Mutations in a minibinder against Proteiniclasticum FlgN

The target is the FlgN protein from Proteiniclasticum.

Target sequence: MKSRIELLKEKRNLLLEAFEETQVDFKNPEECILAIAKNSGKIEEMKSLDEMLREMTSLSEEGERSLEEEIHKLLLGTKGNLEVIIKGLQKEKRVTTESMTDFARIKSIANSYVKTAQGPVFVDRDFE

Starting binder: SEEEDEEEFNEIAKEPLELYKENPDPKVAEFLKDFAKFYAAITGAEEEAEEFEEELEEIMEEQ

Predicted complex (target, then binder):
């Protein structure tokens, strides 16, 4: 089984990706929608990590405390990015069916890769 | 803290509902549900996200 430190590093890395991918132009609805679609696959992975971490005893090691502090900062940053995204979409008042079509397609692709349980490798390579 | 997180989600939750009411489309609802789930996964506000999804479903059934 993975150690608590390894699980914290995985959580930190997921949050770092989420933080970076939600740094979008809130005046651009397509970027905002894509940011959420790209991160839909992280929801299940985050829940799995949190469940495993909940079953573990917290240790007072310096490495764990440093990671937990970093995780907290990334949580706050990503939360702030999400708040900006939804407030921006509401202010634009033009979330059209066209803008949402890409969300459903991208989410369907992401969910398909998650169900095969090998990761989003194909999506990342194609997207570059 | 936790009190700040709850109040902020409650405020942010009203904006997505208004967005759906202005754009009553299942694709918008799908986006808003995923937004709420993602927000909850990050903040721990899972009960608030469930309440939002239930409220959104009620509005969708009125369509």
């Amino acid at each position: 089984m993975k150690s608590r430190i390894e699980l914290l590093k995985e959580k930190r890395n997921l949050l770092l990706e989420a933080f970076e991918e939600t740094q979008v132009d809130f005046k651009n609805p397509e970027e905002c929608i894509l940011a959420i679609a790209k991160n839909s696959g992280k929801i299940e992975e985050m829940k799995s990590l949190d469940e495993m971490l909940r079953e573990m005893t917290s240790l007072s090691e310096e490495g764990e405390r440093s990671l937990e502090e970093e995780i907290h900062k990334l949580l706050l940053g990503t939360k702030g990015n999400l708040e900006v995204i939804i407030k921006g979409l509401q202010k634009e008042k033009r979330v059209t069916t066209e803008s949402m079509t890409d969300f459903a397609r991208i989410k369907s692709i992401a969910n398909s890769y998650v169900k095969t349980a090998q990761g989003p490798v194909f999506v990342d390579r194609d997207f570059e | 803290s936790e009190e700040e997180d709850e109040e902020e989600f409650n405020e942010i939750a009203k904006e997505p509902l208004e967005l759906y009411k202005e754009n009553p489309d299942p694709k918008v609802a799908e986006f808003l549900k995923d937004f709420a789930k993602f927000y909850a996964a990050i903040t721990g506000a899972e009960e608030e996200a469930e309440e939002f999804e239930e409220e959104l479903e009620e509005i969708m059934e009125e369509q």

All structures and effects on binding described here were computed, and none was measured.

The first variant was Leu19→Phe, in the binder's first helix, where the leucine only grazed the target's Ile86, Leu89 and Gln90. Predicted binding was reduced. The phenylalanine found no stable contact, and although binder Pro16 reached target Gln90, binder Glu15 left target Lys87. A rigid ring may fit this spot less well than leucine.

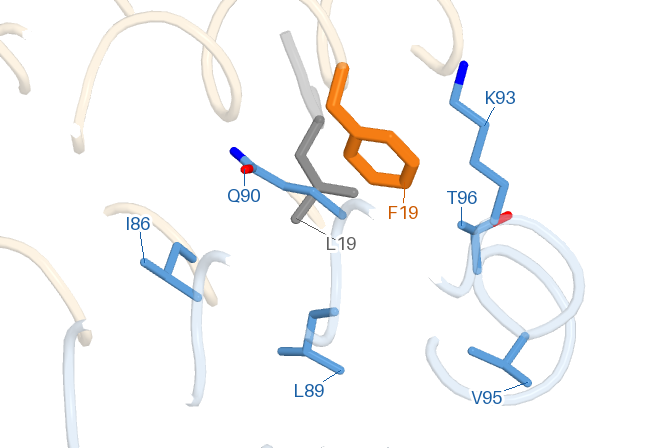
Leu19→Phe near target Ile86, Leu89 and Gln90, with the old side chain in gray, the new one in orange and target residues in blue. In every panel, a dashed line is a polar contact in that particular model; only those that persist from model to model count as bonds in the text.

Phe35→Ala changed a residue of the binder's second helix that lay against the target's Ile36, Leu82 and Ile86. Predicted binding fell sharply, and the binder could no longer be placed with confidence. A methyl group probably cannot fill the hydrophobic space that the ring occupied.

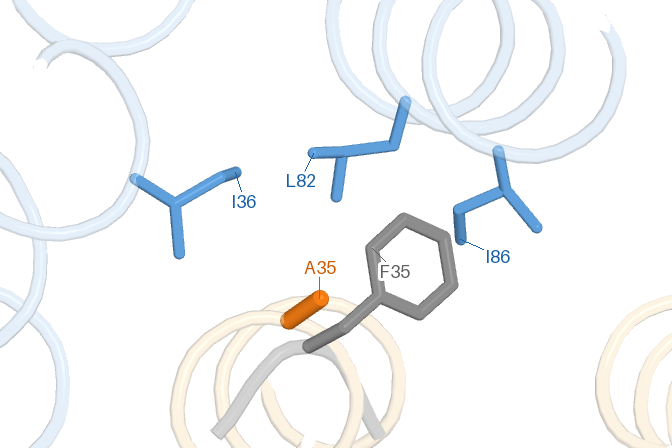
Phe35→Ala beside target Ile36, Leu82 and Ile86.

Asn23→Ile altered the loop between the binder's first two helices, where the asparagine had no lasting contact with the target. The result was reduced predicted binding. The isoleucine reached target Thr96 and Thr97, but contacts shifted elsewhere: binder Phe38 gained target Thr78, while binder Asp34 and Ile42 lost target Phe103 and Leu75. A branched side chain may have reshaped the loop and disturbed the second helix.

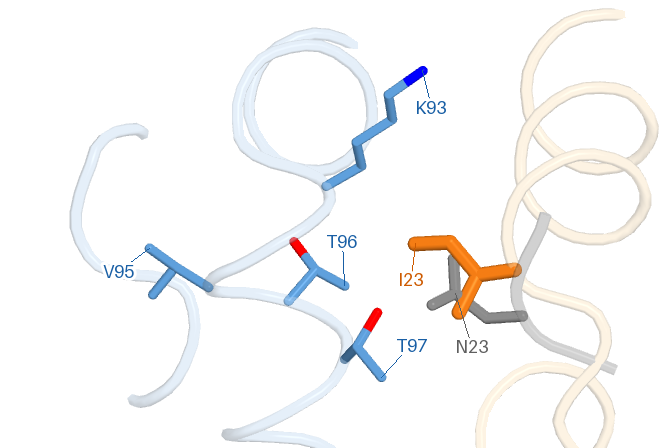
Asn23→Ile near target Val95, Thr96 and Thr97.

Pro16→Leu + Glu62→Ala combined a first-helix position that rested on target Ile86 with a third-helix position that had no steady partner. Predicted binding improved greatly, and this became the best design so far. Leu16 still lay on Ile86 and Ala62 remained free, so the contacts do not explain the gain. Replacing proline may have steadied the helix, but neither mutation was tested alone.

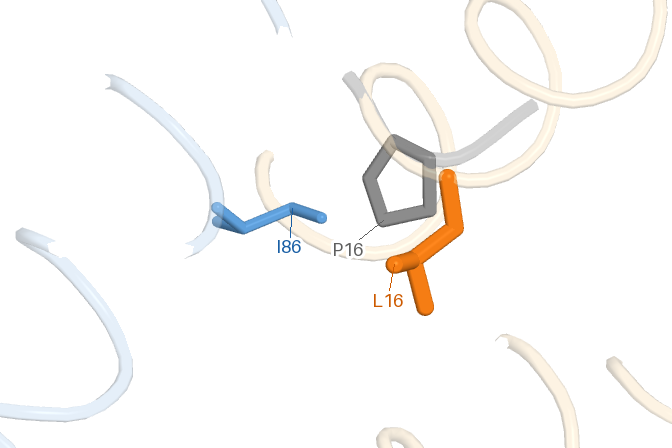
Pro16→Leu next to target Ile86.

Ala41→Tyr enlarged a second-helix residue that, in the best design so far, made no consistent contact. Predicted binding improved, and the mutation was carried forward. The tyrosine lay against the target's Ile43, Met46 and Lys47 and hydrogen-bonded to its Asp50. Binder Leu19, Asn23 and Lys27 also gained contacts. Tyrosine probably suits this site because its ring covers nonpolar surface while its hydroxyl meets an acidic neighbor.

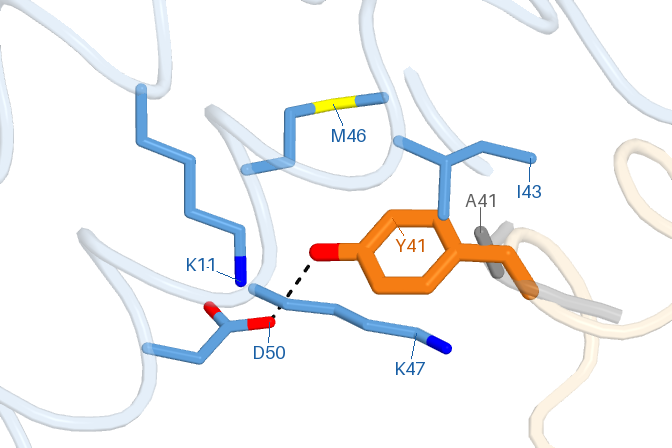
Ala41→Tyr with target Ile43, Met46, Lys47 and Asp50.

Leu19→Phe + Phe35→Ala was made on this design, where Leu19 touched target Ile86, Gln90 and Val95, and Phe35 touched target Ile36, Leu82 and Ile86. There was a large reduction in predicted binding. Phe19 contacted Leu89, Gln90 and Val95, and Ala35 kept only Ile36. Both positions thus let go of Ile86, which suggests that the added ring could not replace the missing one.

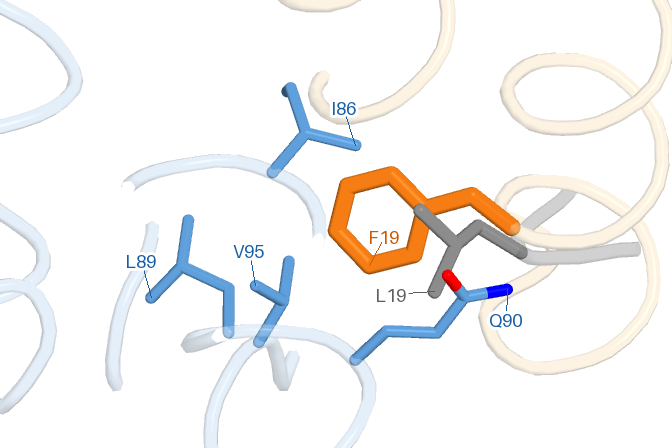
Leu19→Phe among target Ile86, Leu89, Gln90 and Val95.

Phe38→Leu replaced a second-helix ring that sat against the target's Asn39, Ile43 and Leu82. Predicted binding was essentially unchanged, and the mutation was not kept. Leucine reached the same residues, so a fairly large hydrophobic side chain seemed sufficient here, aromatic or not.

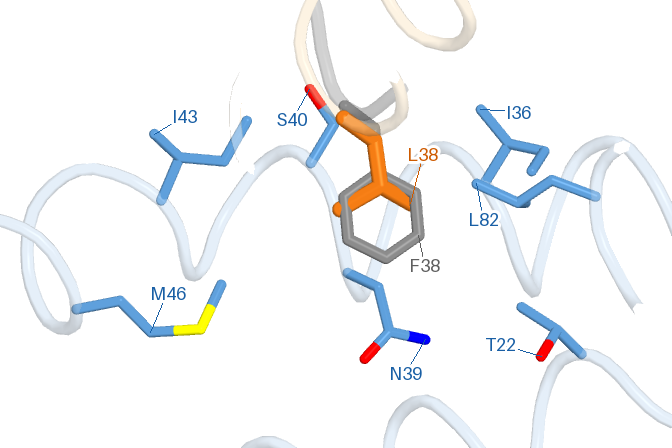
Phe38→Leu with target Asn39, Ile43 and Leu82.

Glu46→Arg reversed a charge in the binder's third helix, where the glutamate just brushed target Lys47. It left predicted binding about the same and was set aside. The arginine had no stable partner, while binder Phe38 gained contacts and binder Asn23 and Phe31 lost some. Position 46 was probably too peripheral for its charge to matter much.

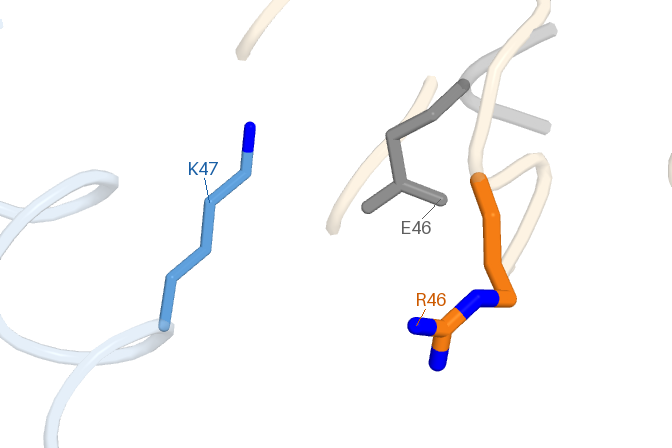
Glu46→Arg near target Lys47.

Glu46→Asp shortened the same glutamate at the edge of target Lys47. Predicted binding was unchanged, and Glu46 stayed. The aspartate did form a salt bridge with Lys47, but an exposed ion pair competes with water and may be worth little.

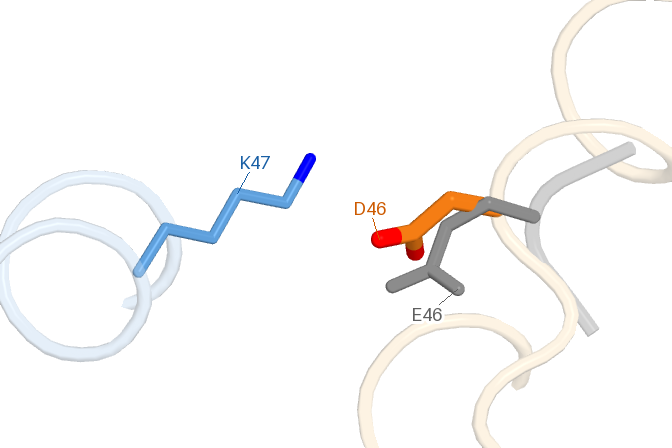
Glu46→Asp near target Lys47.

Tyr41→Trp + Ile42→Glu changed neighbors in the second helix. The tyrosine had contacted target Ile43, Met46, Lys47 and Asp50, and the isoleucine target Leu75, Thr78 and Lys79. Predicted binding was strongly reduced, and no reliable bound arrangement emerged. Tryptophan is bulkier and lacks the hydroxyl that met Asp50, while glutamate would bring a charge to largely nonpolar surface. Either could have been responsible.

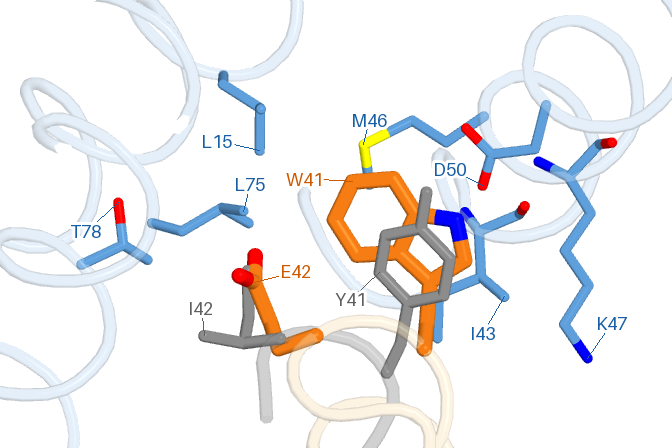
Tyr41→Trp + Ile42→Glu laid onto the earlier design's pose, with target Ile43, Met46, Asp50, Leu75 and Thr78.

Phe31→Ser + Phe35→Leu replaced rings a turn apart in the second helix. Phe31 had nestled among the target's Ile33, Ile36, Leu89, Met100 and Phe103, and Phe35 against its Ile36, Leu82 and Ile86. Predicted binding dropped steeply. Ser31 only skimmed Ile36 and Met100, and Leu35 kept Ile36 and Ile86 but lost Leu82. The hydrophobic center was probably underfilled, though each mutation's share is unknown.

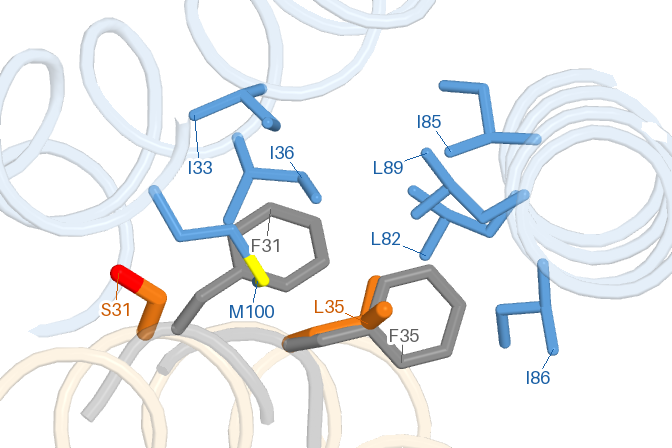
Phe31→Ser + Phe35→Leu facing target Ile33, Ile36, Leu82, Ile86, Leu89 and Met100.

Glu30→Met + Lys37→Leu removed charges from the second helix. Glu30 had touched target Phe103 and formed a salt bridge with target Lys107, while Lys37 hardly reached target Ile43. Predicted binding stayed about level, and neither mutation was retained. Met30 lay on the target's Phe103 and Ala104, Leu37 had no steady contact, and binder Tyr41 gained a hydrogen bond to target Lys11. The new interactions may have offset the lost ion pair.

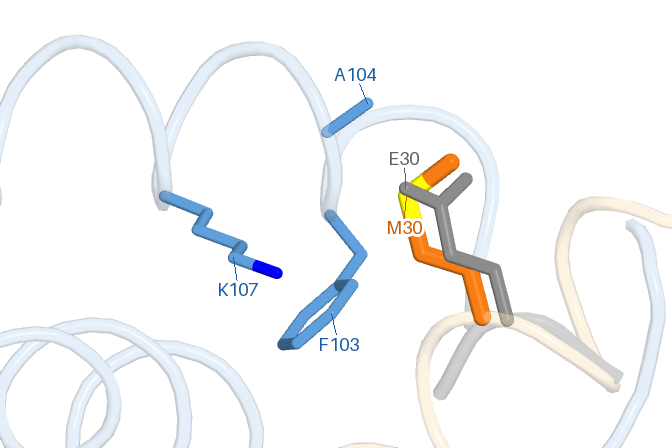
Glu30→Met beside target Phe103, Ala104 and Lys107.

Glu15→Gln neutralized a first-helix residue that formed a salt bridge with target Lys87. Predicted binding showed no real change, so the glutamate remained. The glutamine instead rested on target Gln90 and hydrogen-bonded to it, apparently an even exchange of polar partners.

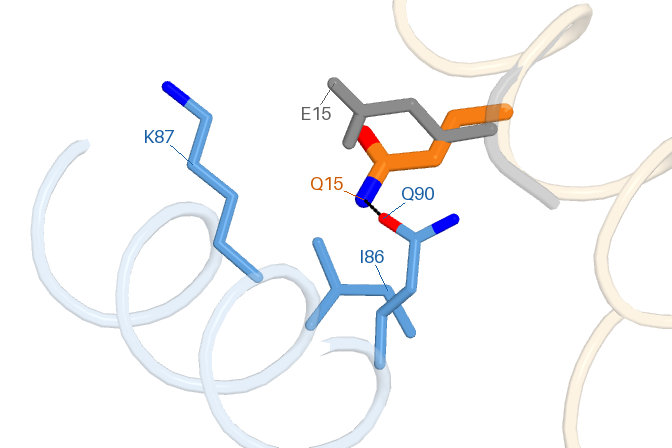
Glu15→Gln with target Lys87 and Gln90.

Phe35→Ala was then made alone on the best design so far, removing the ring from target Ile36, Leu82 and Ile86. Predicted binding was reduced. Ala35 held only Ile36, and binder Leu19 also lost target Ile86, again suggesting an unfilled hydrophobic space. The loss was milder than with Leu19→Phe + Phe35→Ala on the same design, so Phe19 had probably added to that penalty.

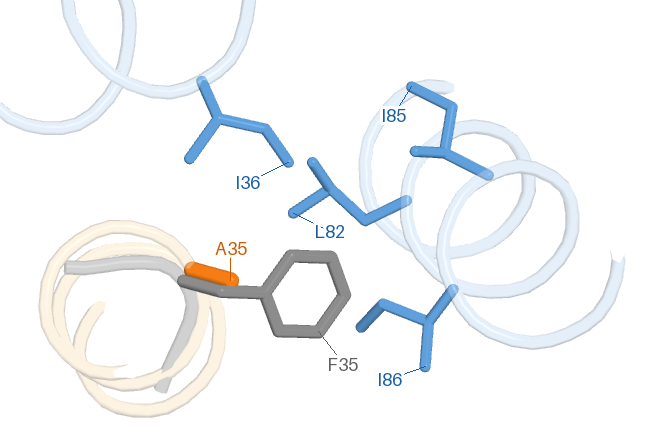
Phe35→Ala with target Ile36, Leu82, Ile85 and Ile86.

Phe31→Arg put a charged residue in place of the ring surrounded by target Ile33, Ile36, Leu89, Met100 and Phe103. This reduced predicted binding. The arginine touched only the target's Ile33 and Ala37, and binder Asn23 and Asp25 lost hydrogen bonds to the target. Like serine, it left most of the pocket uncovered, in this case probably because burying a charge there is costly.

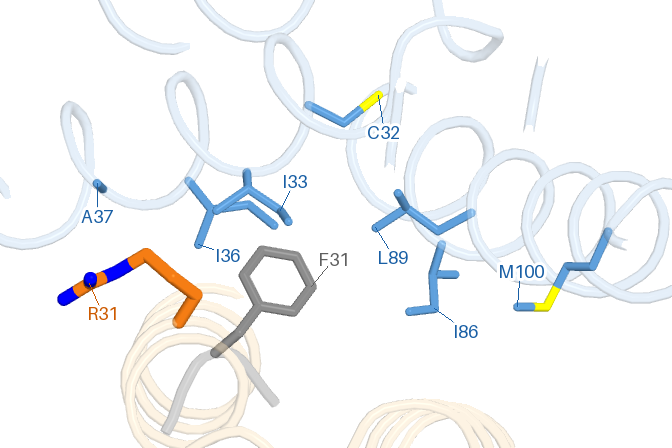
Phe31→Arg among target Ile33, Ile36, Ala37, Leu89 and Met100.

Glu15→Ile placed a hydrophobic side chain where the glutamate paired with target Lys87. Predicted binding improved, making this the best design so far. The isoleucine lay against the target's Lys87 and Gln90, most likely along their nonpolar stems. Since glutamine had made no difference, the benefit seemed to come from hydrophobic contact rather than from simply removing the charge.

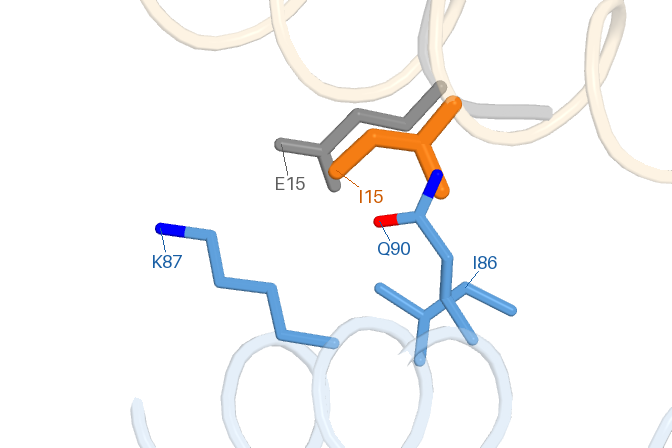
Glu15→Ile with target Ile86, Lys87 and Gln90.

Glu22→Lys switched the charge at the end of the first helix, where the glutamate lightly touched target Lys93. Predicted binding was about unchanged, and the mutation was dropped. The lysine merely grazed target Gln90, while nearby binder residues shifted toward target Ile86 and Leu89. Neither charge appeared to engage the target enough to count.

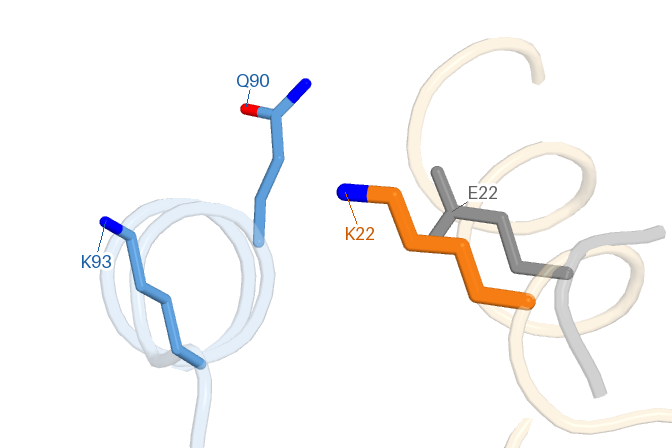
Glu22→Lys near target Gln90 and Lys93.

Val28→Asp introduced an acid early in the second helix, where the valine sat on target Thr96 and Met100. Predicted binding barely moved, and Val28 was retained. The aspartate touched target Val95 instead, with contacts both gained and lost around it. The position may be exposed enough to accommodate a charge.

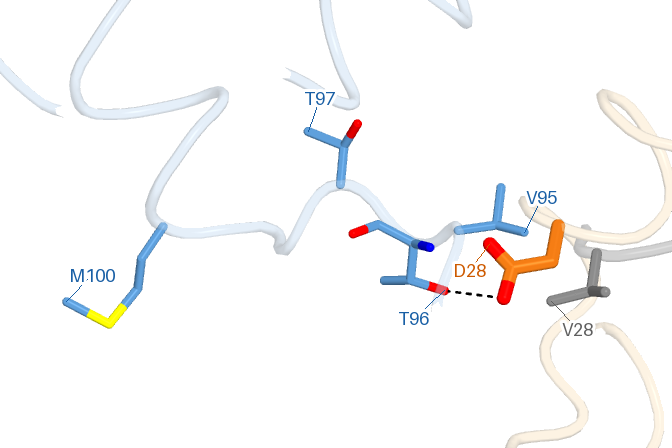
Val28→Asp with target Val95, Thr96 and Met100.

The best design overall carried Glu15→Ile + Pro16→Leu + Ala41→Tyr + Glu62→Ala. Its predicted binding was greatly improved over the start, and its interface was modelled with confidence.

Final binder: SEEEDEEEFNEIAKILLELYKENPDPKVAEFLKDFAKFYAYITGAEEEAEEFEEELEEIMEAQ

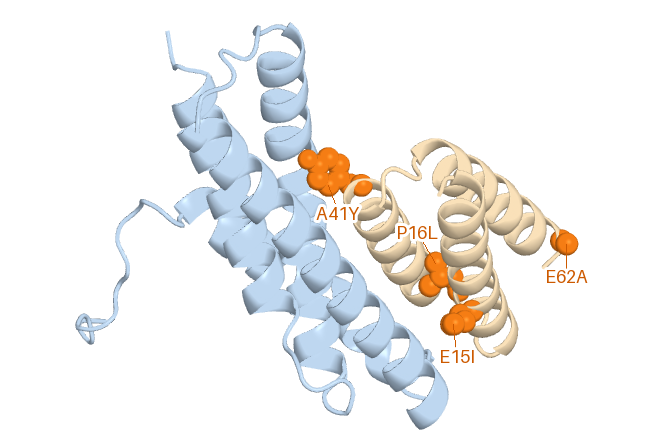
The whole final complex, with the target in pale blue, the binder in pale orange and the side chains that differ from the start as orange spheres.

The predictions favor a binder whose second helix presents large hydrophobic side chains: Phe31 toward the target's Ile33, Ile36, Leu89, Met100 and Phe103, and Phe35 toward its Ile36, Leu82 and Ile86. Further along, they accept phenylalanine or leucine at binder position 38 and favor tyrosine at 41, spanning target Ile43, Met46, Lys47 and Asp50. Binder Ile42 covered target Leu75, Thr78 and Lys79, though it was never changed alone. On the binder's first helix and the following loop, they favor aliphatic Ile15 and Leu19 along target Ile86, Lys87 and Gln90, and polar Asn23 by target Val95 and Thr96. Binder Leu16 is supported only together with Ala62.

The predictions argue against a small residue at binder position 35, a charged or small polar one at 31, phenylalanine at 19, isoleucine at 23, and Trp41 combined with Glu42. Changing charges at binder positions 22, 28 and 46, or at 30 and 37 together, did little to predicted binding, so the predictions favor covering the target's nonpolar surface over adding salt bridges at its rim.